# Tuning an antibody Fv against a bacterial endoribonuclease L-PSP

A glutamine in a short loop between two helices marks this site on bacterial endoribonuclease L-PSP, and the starting Fv reaches it from both CDR-H1 and CDR-H3. All structures and binding outcomes here come from computation, and none is measured at the bench.

Target: MSRDQERVQRIHSGGPWETEVGYSRAIRVGDRVLVSGTTAARGDDEPIPADAGQQARMAIETIATALEQAGAQLADVVRVRLFVVDLPVNGEAVLAAHGDTLGAVRPVISTLGVAALVDPRLKVEIEVEAIAGSGDVYEG

Starting Fv: VH: EVQLQESGPSLVKPSQTLSLTCSVTGDSITARKWNWIRKFPGNKLEYMGYILLSEKIYYNPSLKSRISITRDTSKNQYYLQLNSVTTEDTATYYCARQSSRYGFAYWGQGTTLTVSS VL: DVLMTQTPLSLPVSLGDQASISCRSSQSLDDSDVYSDLEWYLQKPGQSPKLLIYKISNRFSGVPDRFSGSGSGTDFTLKISRVEAEDLGVYYCFQYNPYSRTFGAGTKLELK

A model of the two together, with the target as the first chain:
């Protein structure tokens, strides 16, 4: 029996906070995939770049890995939410990063300014929703 | 309609590098896994790898030391390089697009490459 | 890496026969912490492989209902209820997850 027919599949990335806080990297229910809010933070020893655009690209790379573990891909993304610290300063770079990676997919998108993220060095957090196979070209 | 087309040389000498191009029409290559698969004489298929982003690449572990998959989004093409080839790399090479729902529904026609001195 | 053992390697049939092809994986596809899938492909001479079955048992668009897939864990089966001439060729199972993507060795379905 395929596990994706009737089940919730929880994807873990091995981060210590997943167990301590109680969250999953991603969840798949049937073809629907939800990815937790994701930032450029990758571990205690990993630097966080100052540039918001580079932070957005790193977050999208992590999202792509989570989607792969859930049996989906960036082309299947249907909704993006961008949470940006200091939106007037950082928003253009974040939108450019979105455009370079997800622009051809044309997901629905919200871009929101926020007061802070969990680490003061972070300028952007991204969450996505995907539907596996939604990015396929339909031949009518 | 999505179409994939392999191109490259039909003959490569042992110890050289095999280089193939997949040209894609009817779809953008920016957000999908783009794959290479080969069929040996005797009808065995081998999955070789995919590229999704410049840094989101999968390689078959048996090929990992020799394989490189790259892309050029401005040309809507992706590429296979296989280093240090031997006659055992003689195969028909396919490019393919993977759907998260269906698997490989779109394949190129394949290109036969012979490794011979 | 997940090894797929496919049996039989050659399956001689008469038209109208029922055919059954088996794949066994070296690891359970149900026990992964990540998404995994099992698909079936047919390759006819001179053609590229064609998708028949995805997610173990779902027929791809245009695939006749005489094809059916089943299985779970490590054991998977493709059945053809009544073989027709257009069904001849080499059948492959394929499994994938984020860390492993492997084909079975193939089963050649051929006339006696």
């Amino acid at each position: 029996m395929s596990r994706d027919q009737e089940r919730v599949q929880r994807i873990h990335s091995g981060g210590p906070w997943e167990t301590e806080v109680g969250y999953s990297r991603a969840i798949r229910v049937g073809d629907r995939v939800l990815v937790s809010g994701t930032t450029a933070a990758r571990g205690d020893d990993e630097p966080i770049p100052a540039d918001a655009g580079q932070q957005a690209r790193m977050a999208i790379e992590t999202i792509a890995t989570a989607l792969e573990q859930a049996g989906a891909q960036l082309a299947d993304v249907v909704r993006v939410r961008l949470f940006v610290v200091d939106l007037p300063v950082n928003g253009e770079a974040v939108l450019a990063a979105h455009g370079d990676t997800l622009g051809a997919v044309r997901p629905v998108i919200s871009t929101l300014g926020v007061a802070a993220l969990v680490d003061p060095r972070l300028k952007v957090e991204i969450e996505v929703e995907a539907i596996a196979g939604s990015g396929d070209v339909y031949e009518g | 309609e999505v179409q994939l087309q392999e191109s490259g040389p039909s003959l490569v000498k042992p110890s050289q590098t095999l280089s193939l191009t997949c040209s894609v029409t009817g779809d953008s290559i920016t957000a999908r896994k783009w794959n290479w698969i080969r069929k040996f004489p005797g009808n065995k298929l081998e999955y070789m790898g995919y590229i999704l982003l410049s840094e989101k690449i999968y390689y078959n572990p048996s090929l990992k030391s020799r394989i490189s998959i790259t892309r050029d989004t401005s040309k809507n093409q992706y590429y296979l390089q296989l280093n240090s080839v031997t006659t055992e790399d003689t195969a028909t090479y396919y490019c393919a697009r993977q759907s998260s729902r269906y698997g490989f529904a779109y394949w190129g026609q394949g290109t036969t490459l012979t490794v011979s001195s | 890496d997940v090894l797929m053992t496919q049996t039989p390697l050659s399956l001689p049939v008469s038209l109208g026969d029922q055919a059954s092809i088996s794949c066994r994986s070296s690891q359970s596809l149900d026990d992964s912490d990540v998404y995994s899938d099992l698909e079936w492909y047919l390759q006819k001479p001179g053609q590229s492989p064609k998708l028949l079955i995805y997610k173990i048992s779902n027929r791809f668009s245009g695939v006749p209902d005489r094809f059916s897939g089943s299985g779970s864990g490590t054991d998977f089966t493709l059945k053809i209820s009544r073989v027709e001439a257009e069904d001849l060729g080499v059948y492959y199972c394929f499994q994938y997850n984020p860390y492993s993507r492997t084909f079975g060795a193939g089963t050649k379905l051929e006339l006696k």

H: and L: mark the binder's heavy and light chains, numbered sequentially along each chain. Unprefixed residues, such as that glutamine, Q73, belong to the target. Each mutant is compared with the parent sequence, meaning the best design so far.

## 1. L:Y35→V

In CDR-L1, L:Y35 hydrogen-bonds to D4, lies against R28, A70 and G71, and pairs its backbone with that of Q69.

The mutant is predicted to bind worse and is dropped. Valine keeps the packing partners but loses both hydrogen bonds, suggesting that tyrosine's reach and hydroxyl matter.

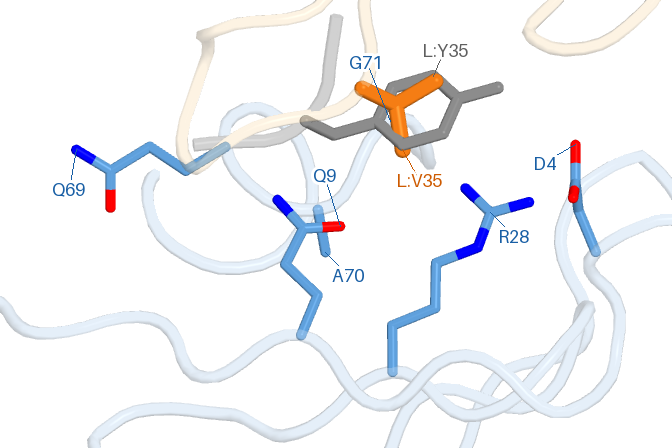
L:Y35→V near D4, R28 and Q69, with the old side chain gray, the new one orange and target residues blue. Only one of the repeated predictions is pictured each time, with dashes for its possible hydrogen bonds; the text follows the consensus of the predictions, so the two can differ.

## 2. H:R32→F + H:S100→N + H:R101→N

H:R32 in CDR-H1 touches A75, bonds to the G135 backbone and forms a salt bridge with D136. In CDR-H3, H:S100 hydrogen-bonds to Q73 and D76 beside A132, while H:R101 pairs with D31.

The calculation strongly disfavors this set, so the parent sequence stays. No reliable pose emerges. Removing two salt bridges could hurt, but that cannot be separated from losing the serine.

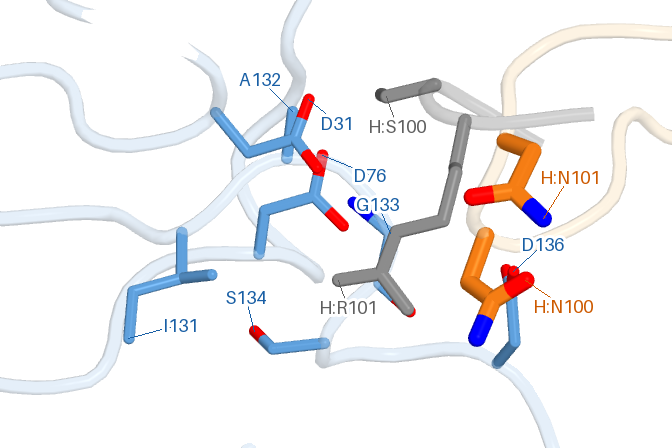
H:S100→N and H:R101→N laid onto the earlier pose, near D31, D76 and A132.

## 3. H:S100→I

Here only H:S100, the partner of Q73 and D76, changes.

The result is a large predicted loss, and serine is kept. The complex is too uncertain to read contacts from. Isoleucine has no hydroxyl, and its branched bulk probably crowds this polar spot.

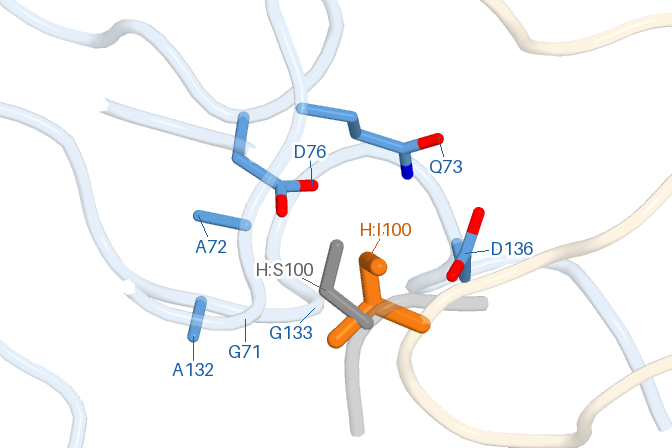
H:S100→I among Q73, D76 and A132.

## 4. H:D27→N + H:R97→T + L:S32→I

H:D27 in CDR-H1 and L:S32 in CDR-L1 make no lasting target contact, while H:R97 in CDR-H3 grazes D136 and V137.

This is a poorer predicted binder and is set aside. H:N27 reaches V137 and H:L53 gains T101, while the other new residues stay clear of the target. These contacts do not explain the loss.

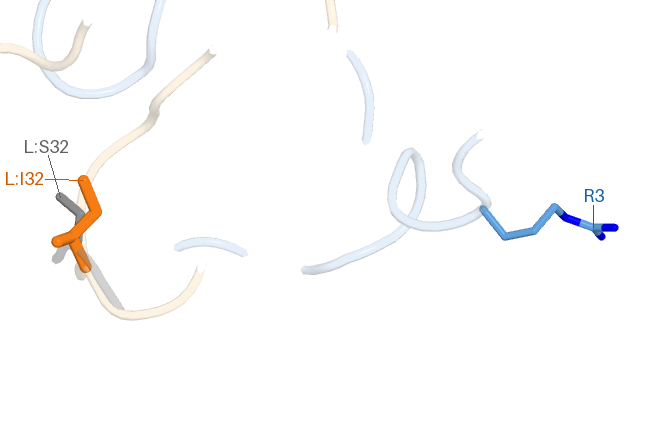
L:S32→I with target residue R3.

## 5. H:R101→Y + L:P98→Y

Besides pairing with D31, H:R101 bonds to the A132 backbone and touches G133. L:P98 in CDR-L3 rests on E68 and Q69.

The pair is favored by the calculation and enters the parent sequence. H:Y101 lies against D31, A132 and G133, and L:Y98 extends its coverage to T65, although L:Y99 loses its bond to Q69. Broader packing may outweigh the lost polar contacts, but neither tyrosine is introduced alone.

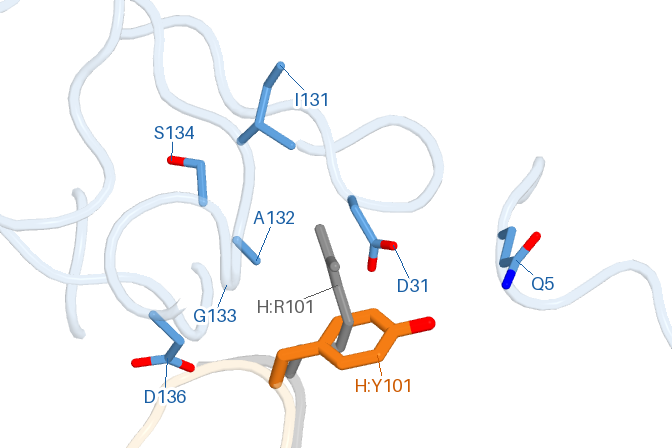
H:R101→Y beside D31, A132 and G133.

## 6. H:R32→L + H:S100→V

H:R32 still engages A75, G135 and D136. H:S100 bonds to Q73 and D76, flanked by A72 and A132.

Predicted binding is far worse, and both substitutions are discarded. The model finds no dependable placement. Valine may share isoleucine's problem at H:100, though losing the arginine could also contribute.

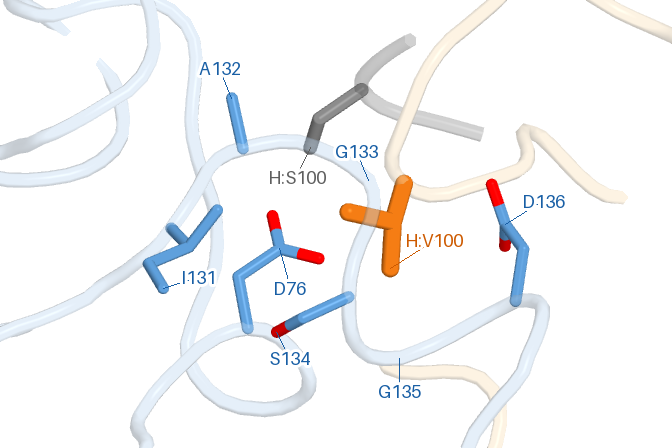
H:S100→V laid onto the earlier pose, near D76, A132 and G133.

## 7. H:S100→R + H:Y102→V

This mutant replaces the same serine along with H:Y102, a CDR-H3 neighbor that brushes D136.

It is a much poorer predicted binder, with no trustworthy pose, and is not kept. Arginine could in principle pair with D76, so size may be the obstacle, although the second substitution clouds that inference.

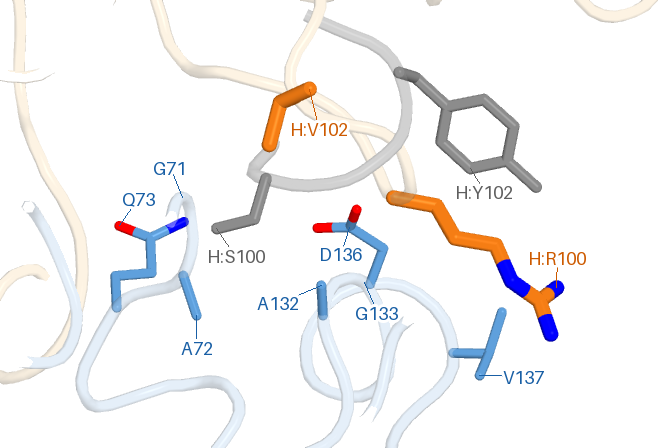
H:S100→R and H:Y102→V laid onto the earlier pose, near Q73, A132 and D136.

## 8. H:K33→I + L:S32→P + L:Y98→P

H:K33 in CDR-H1 lies against E68 and Q73, bonding to Q73 through its backbone. L:S32 skims Q9, and L:Y98 covers T65, E68 and Q69.

The calculation disfavors the combination, leaving the parent sequence unchanged. H:I33 retains only Q73, and L:P98 only Q69. L:V34 and L:Y35 also lose backbone hydrogen bonds, perhaps because proline reshapes CDR-L1. No single substitution can be blamed.

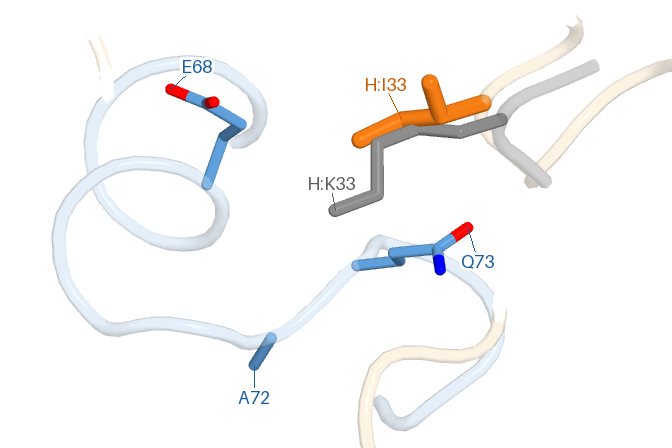
H:K33→I near E68, A72 and Q73.

## 9. H:Y50→W

H:Y50 in CDR-H2 makes only glancing contact with E68.

Predicted binding is essentially unchanged, so tyrosine stays. Tryptophan sits more fully against E68, but the added contact apparently brings no net benefit.

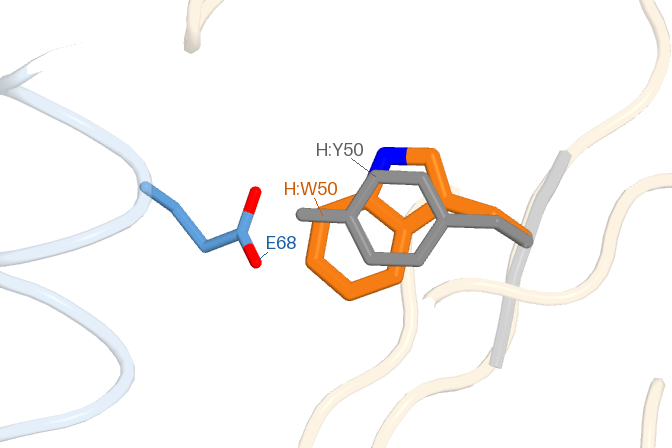
H:Y50→W next to E68.

## 10. H:S28→V + H:K33→Y + H:Y101→S

H:S28 in CDR-H1 just reaches A104, H:K33 contacts E68 and Q73, and H:Y101 covers D31, A132 and G133.

Together the substitutions give a predicted gain and are carried forward. H:V28 settles against A104, and H:Y33 adds a hydrogen bond to the A72 backbone. H:K56 trades its T65 bond for a salt bridge with E68. H:S101 hardly meets the target, which suggests that a large side chain is dispensable there.

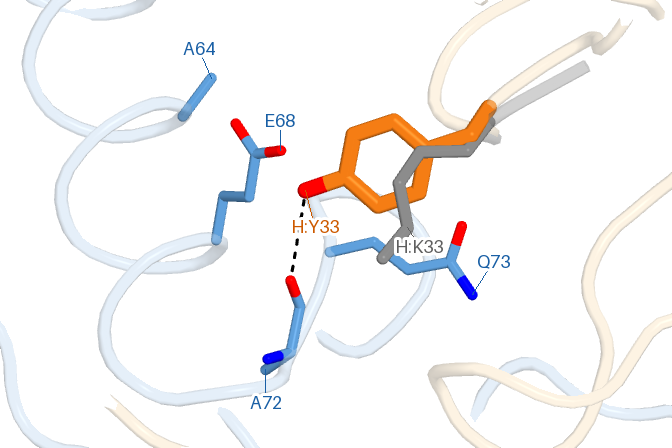
H:K33→Y with A64, E68, A72 and Q73.

## 11. H:S54→E + H:K56→N + L:D30→V

In CDR-H2, H:K56 lies along A64 and T65 and pairs with E68. Its neighbor H:S54 has no stable target contact, nor does L:D30 in CDR-L1.

The mutant is predicted to bind better and becomes the parent sequence. H:N56 hydrogen-bonds to T65 and the E61 backbone, H:E54 remains unengaged, and L:V30 grazes R7. A short amide may suit this helix better than lysine, though its effect is not isolated.

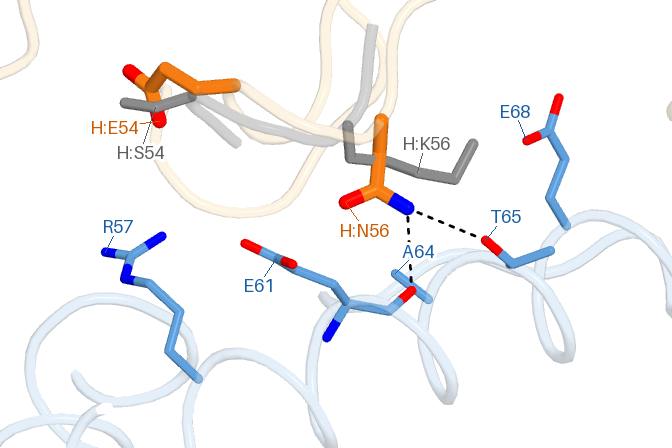
H:K56→N and H:S54→E near R57, E61, T65 and E68.

## 12. H:G26→N + H:A31→W + H:R32→L

All three sit in CDR-H1. H:G26 has no steady partner, H:A31 nestles against L74 and A75 with a backbone bond to A75, and H:R32 engages A75, G135 and D136.

A large predicted loss keeps these out of the parent sequence. H:W31 spreads onto T101, A104 and V105, but the A75 bond disappears, as do arginine's polar contacts and the packing of H:V28. Extra hydrophobic surface seems a poor exchange for them.

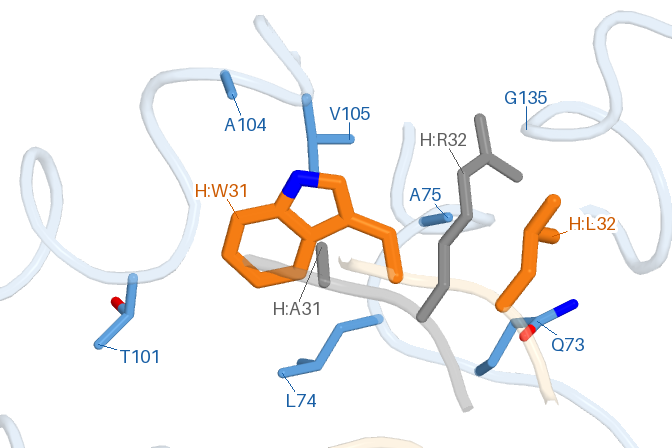
H:A31→W and H:R32→L near L74, A75, A104 and G135.

## 13. H:L53→R + H:E55→L + L:Y98→W

In CDR-H2, H:L53 touches E61 and L74, and H:E55 touches E61. L:Y98 spans T65, E68 and Q69.

This set is strongly disfavored by the calculation and dropped. H:R53 gains a salt bridge with E61 but leaves L74, and H:V28 loses A104. The other two new residues keep their predecessors' partners. Lost nonpolar packing is a plausible cause, since exposed salt bridges often contribute little.

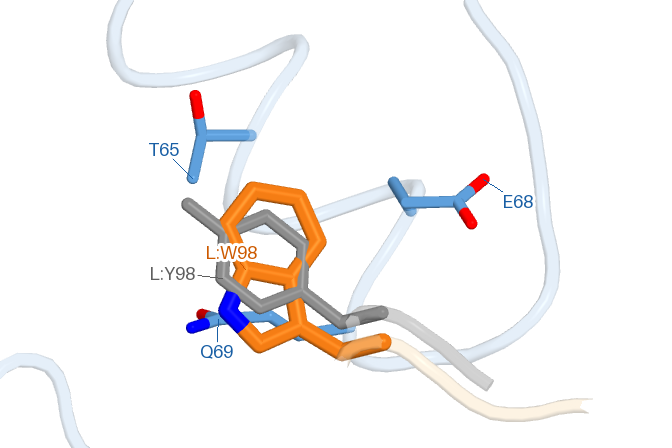
L:Y98→W over T65, E68 and Q69.

## 14. H:Y33→I

H:Y33 contacts E68, A72 and Q73, with hydrogen bonds to the A72 backbone and from its own backbone to Q73.

Isoleucine makes a better predicted binder and is retained. It keeps only the Q73 contacts, but H:L52 moves from L74 to E68, H:L53 gains T101, and H:E54 forms a salt bridge with R57. H:R32 lets go of A75 and D136. The smaller side chain may let CDR-H2 settle closer. Mutant 8 also carries this isoleucine, so its predicted loss may reflect the light-chain substitutions or the different background.

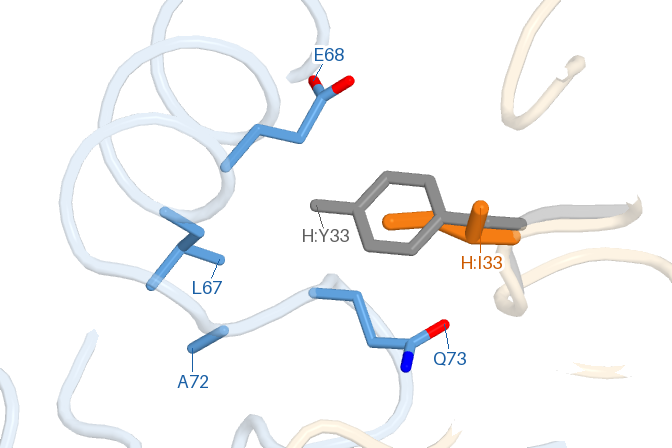
H:Y33→I near L67, E68, A72 and Q73.

## 15. L:Y98→D

The L:Y98 ring still lies across T65, E68 and Q69.

The mutant is predicted to bind worse, and tyrosine remains. Aspartate hydrogen-bonds to Q69 but gives up T65 and E68, while H:L52 and H:N56 also lose E68. Reduced coverage and a negative charge near that glutamate are the likely costs.

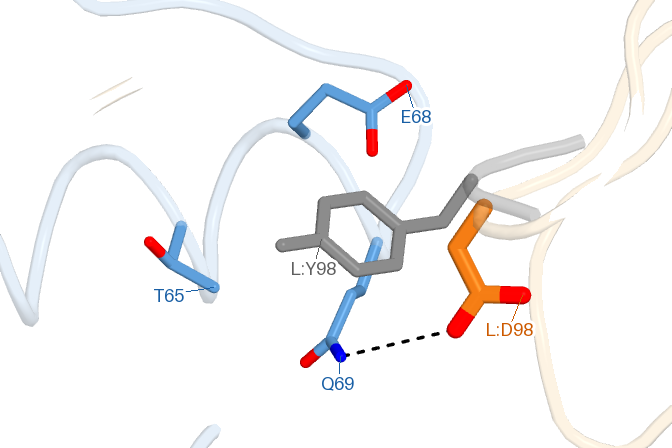
L:Y98→D beside T65, E68 and Q69.

## The resulting design and what the target wants

Mutant 14 is the best overall, with a confidently modelled interface and far better predicted binding than the start. It carries H:S28→V + H:K33→I + H:S54→E + H:K56→N + H:R101→S + L:D30→V + L:P98→Y.

Final Fv: VH: EVQLQESGPSLVKPSQTLSLTCSVTGDVITARIWNWIRKFPGNKLEYMGYILLEENIYYNPSLKSRISITRDTSKNQYYLQLNSVTTEDTATYYCARQSSSYGFAYWGQGTTLTVSS VL: DVLMTQTPLSLPVSLGDQASISCRSSQSLVDSDVYSDLEWYLQKPGQSPKLLIYKISNRFSGVPDRFSGSGSGTDFTLKISRVEAEDLGVYYCFQYNYYSRTFGAGTKLELK

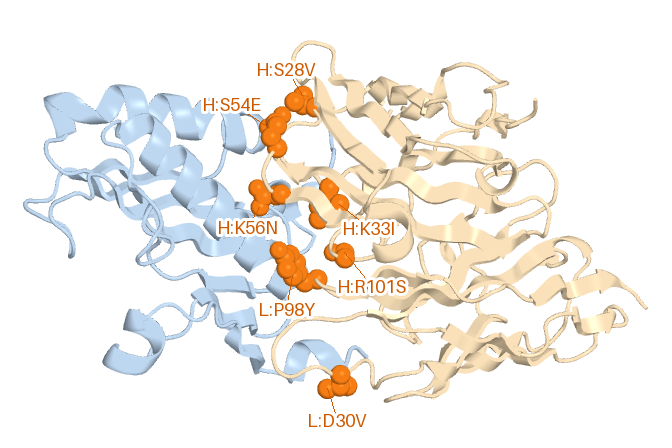
The final complex, with the target pale blue, the binder pale orange and side chains that differ from the start as orange spheres.

The predictions favor a compact polar center: serine at H:100 bonding to Q73 and D76, with the backbones of H:33 and H:98 also holding Q73. At H:33, isoleucine is preferred to tyrosine. In the light chain they favor tyrosines, at L:35 against R28, A70 and G71, and at L:98 across T65, E68 and Q69.

With less certainty, because these positions change only in groups, they favor modest nonpolar residues at H:28, H:31 and H:53, arginine at H:32 for the G135 backbone, glutamate at H:54 facing R57, and asparagine at H:56 along the helix.

They argue against larger residues at H:100, valine at L:35 and aspartate at L:98. Every mutant that removes H:R32 also shows a large predicted loss, as do the sets that put tryptophan at H:31 or arginine at H:53. Added bulk or charge is best avoided where it would displace backbone hydrogen bonds or snug nonpolar packing.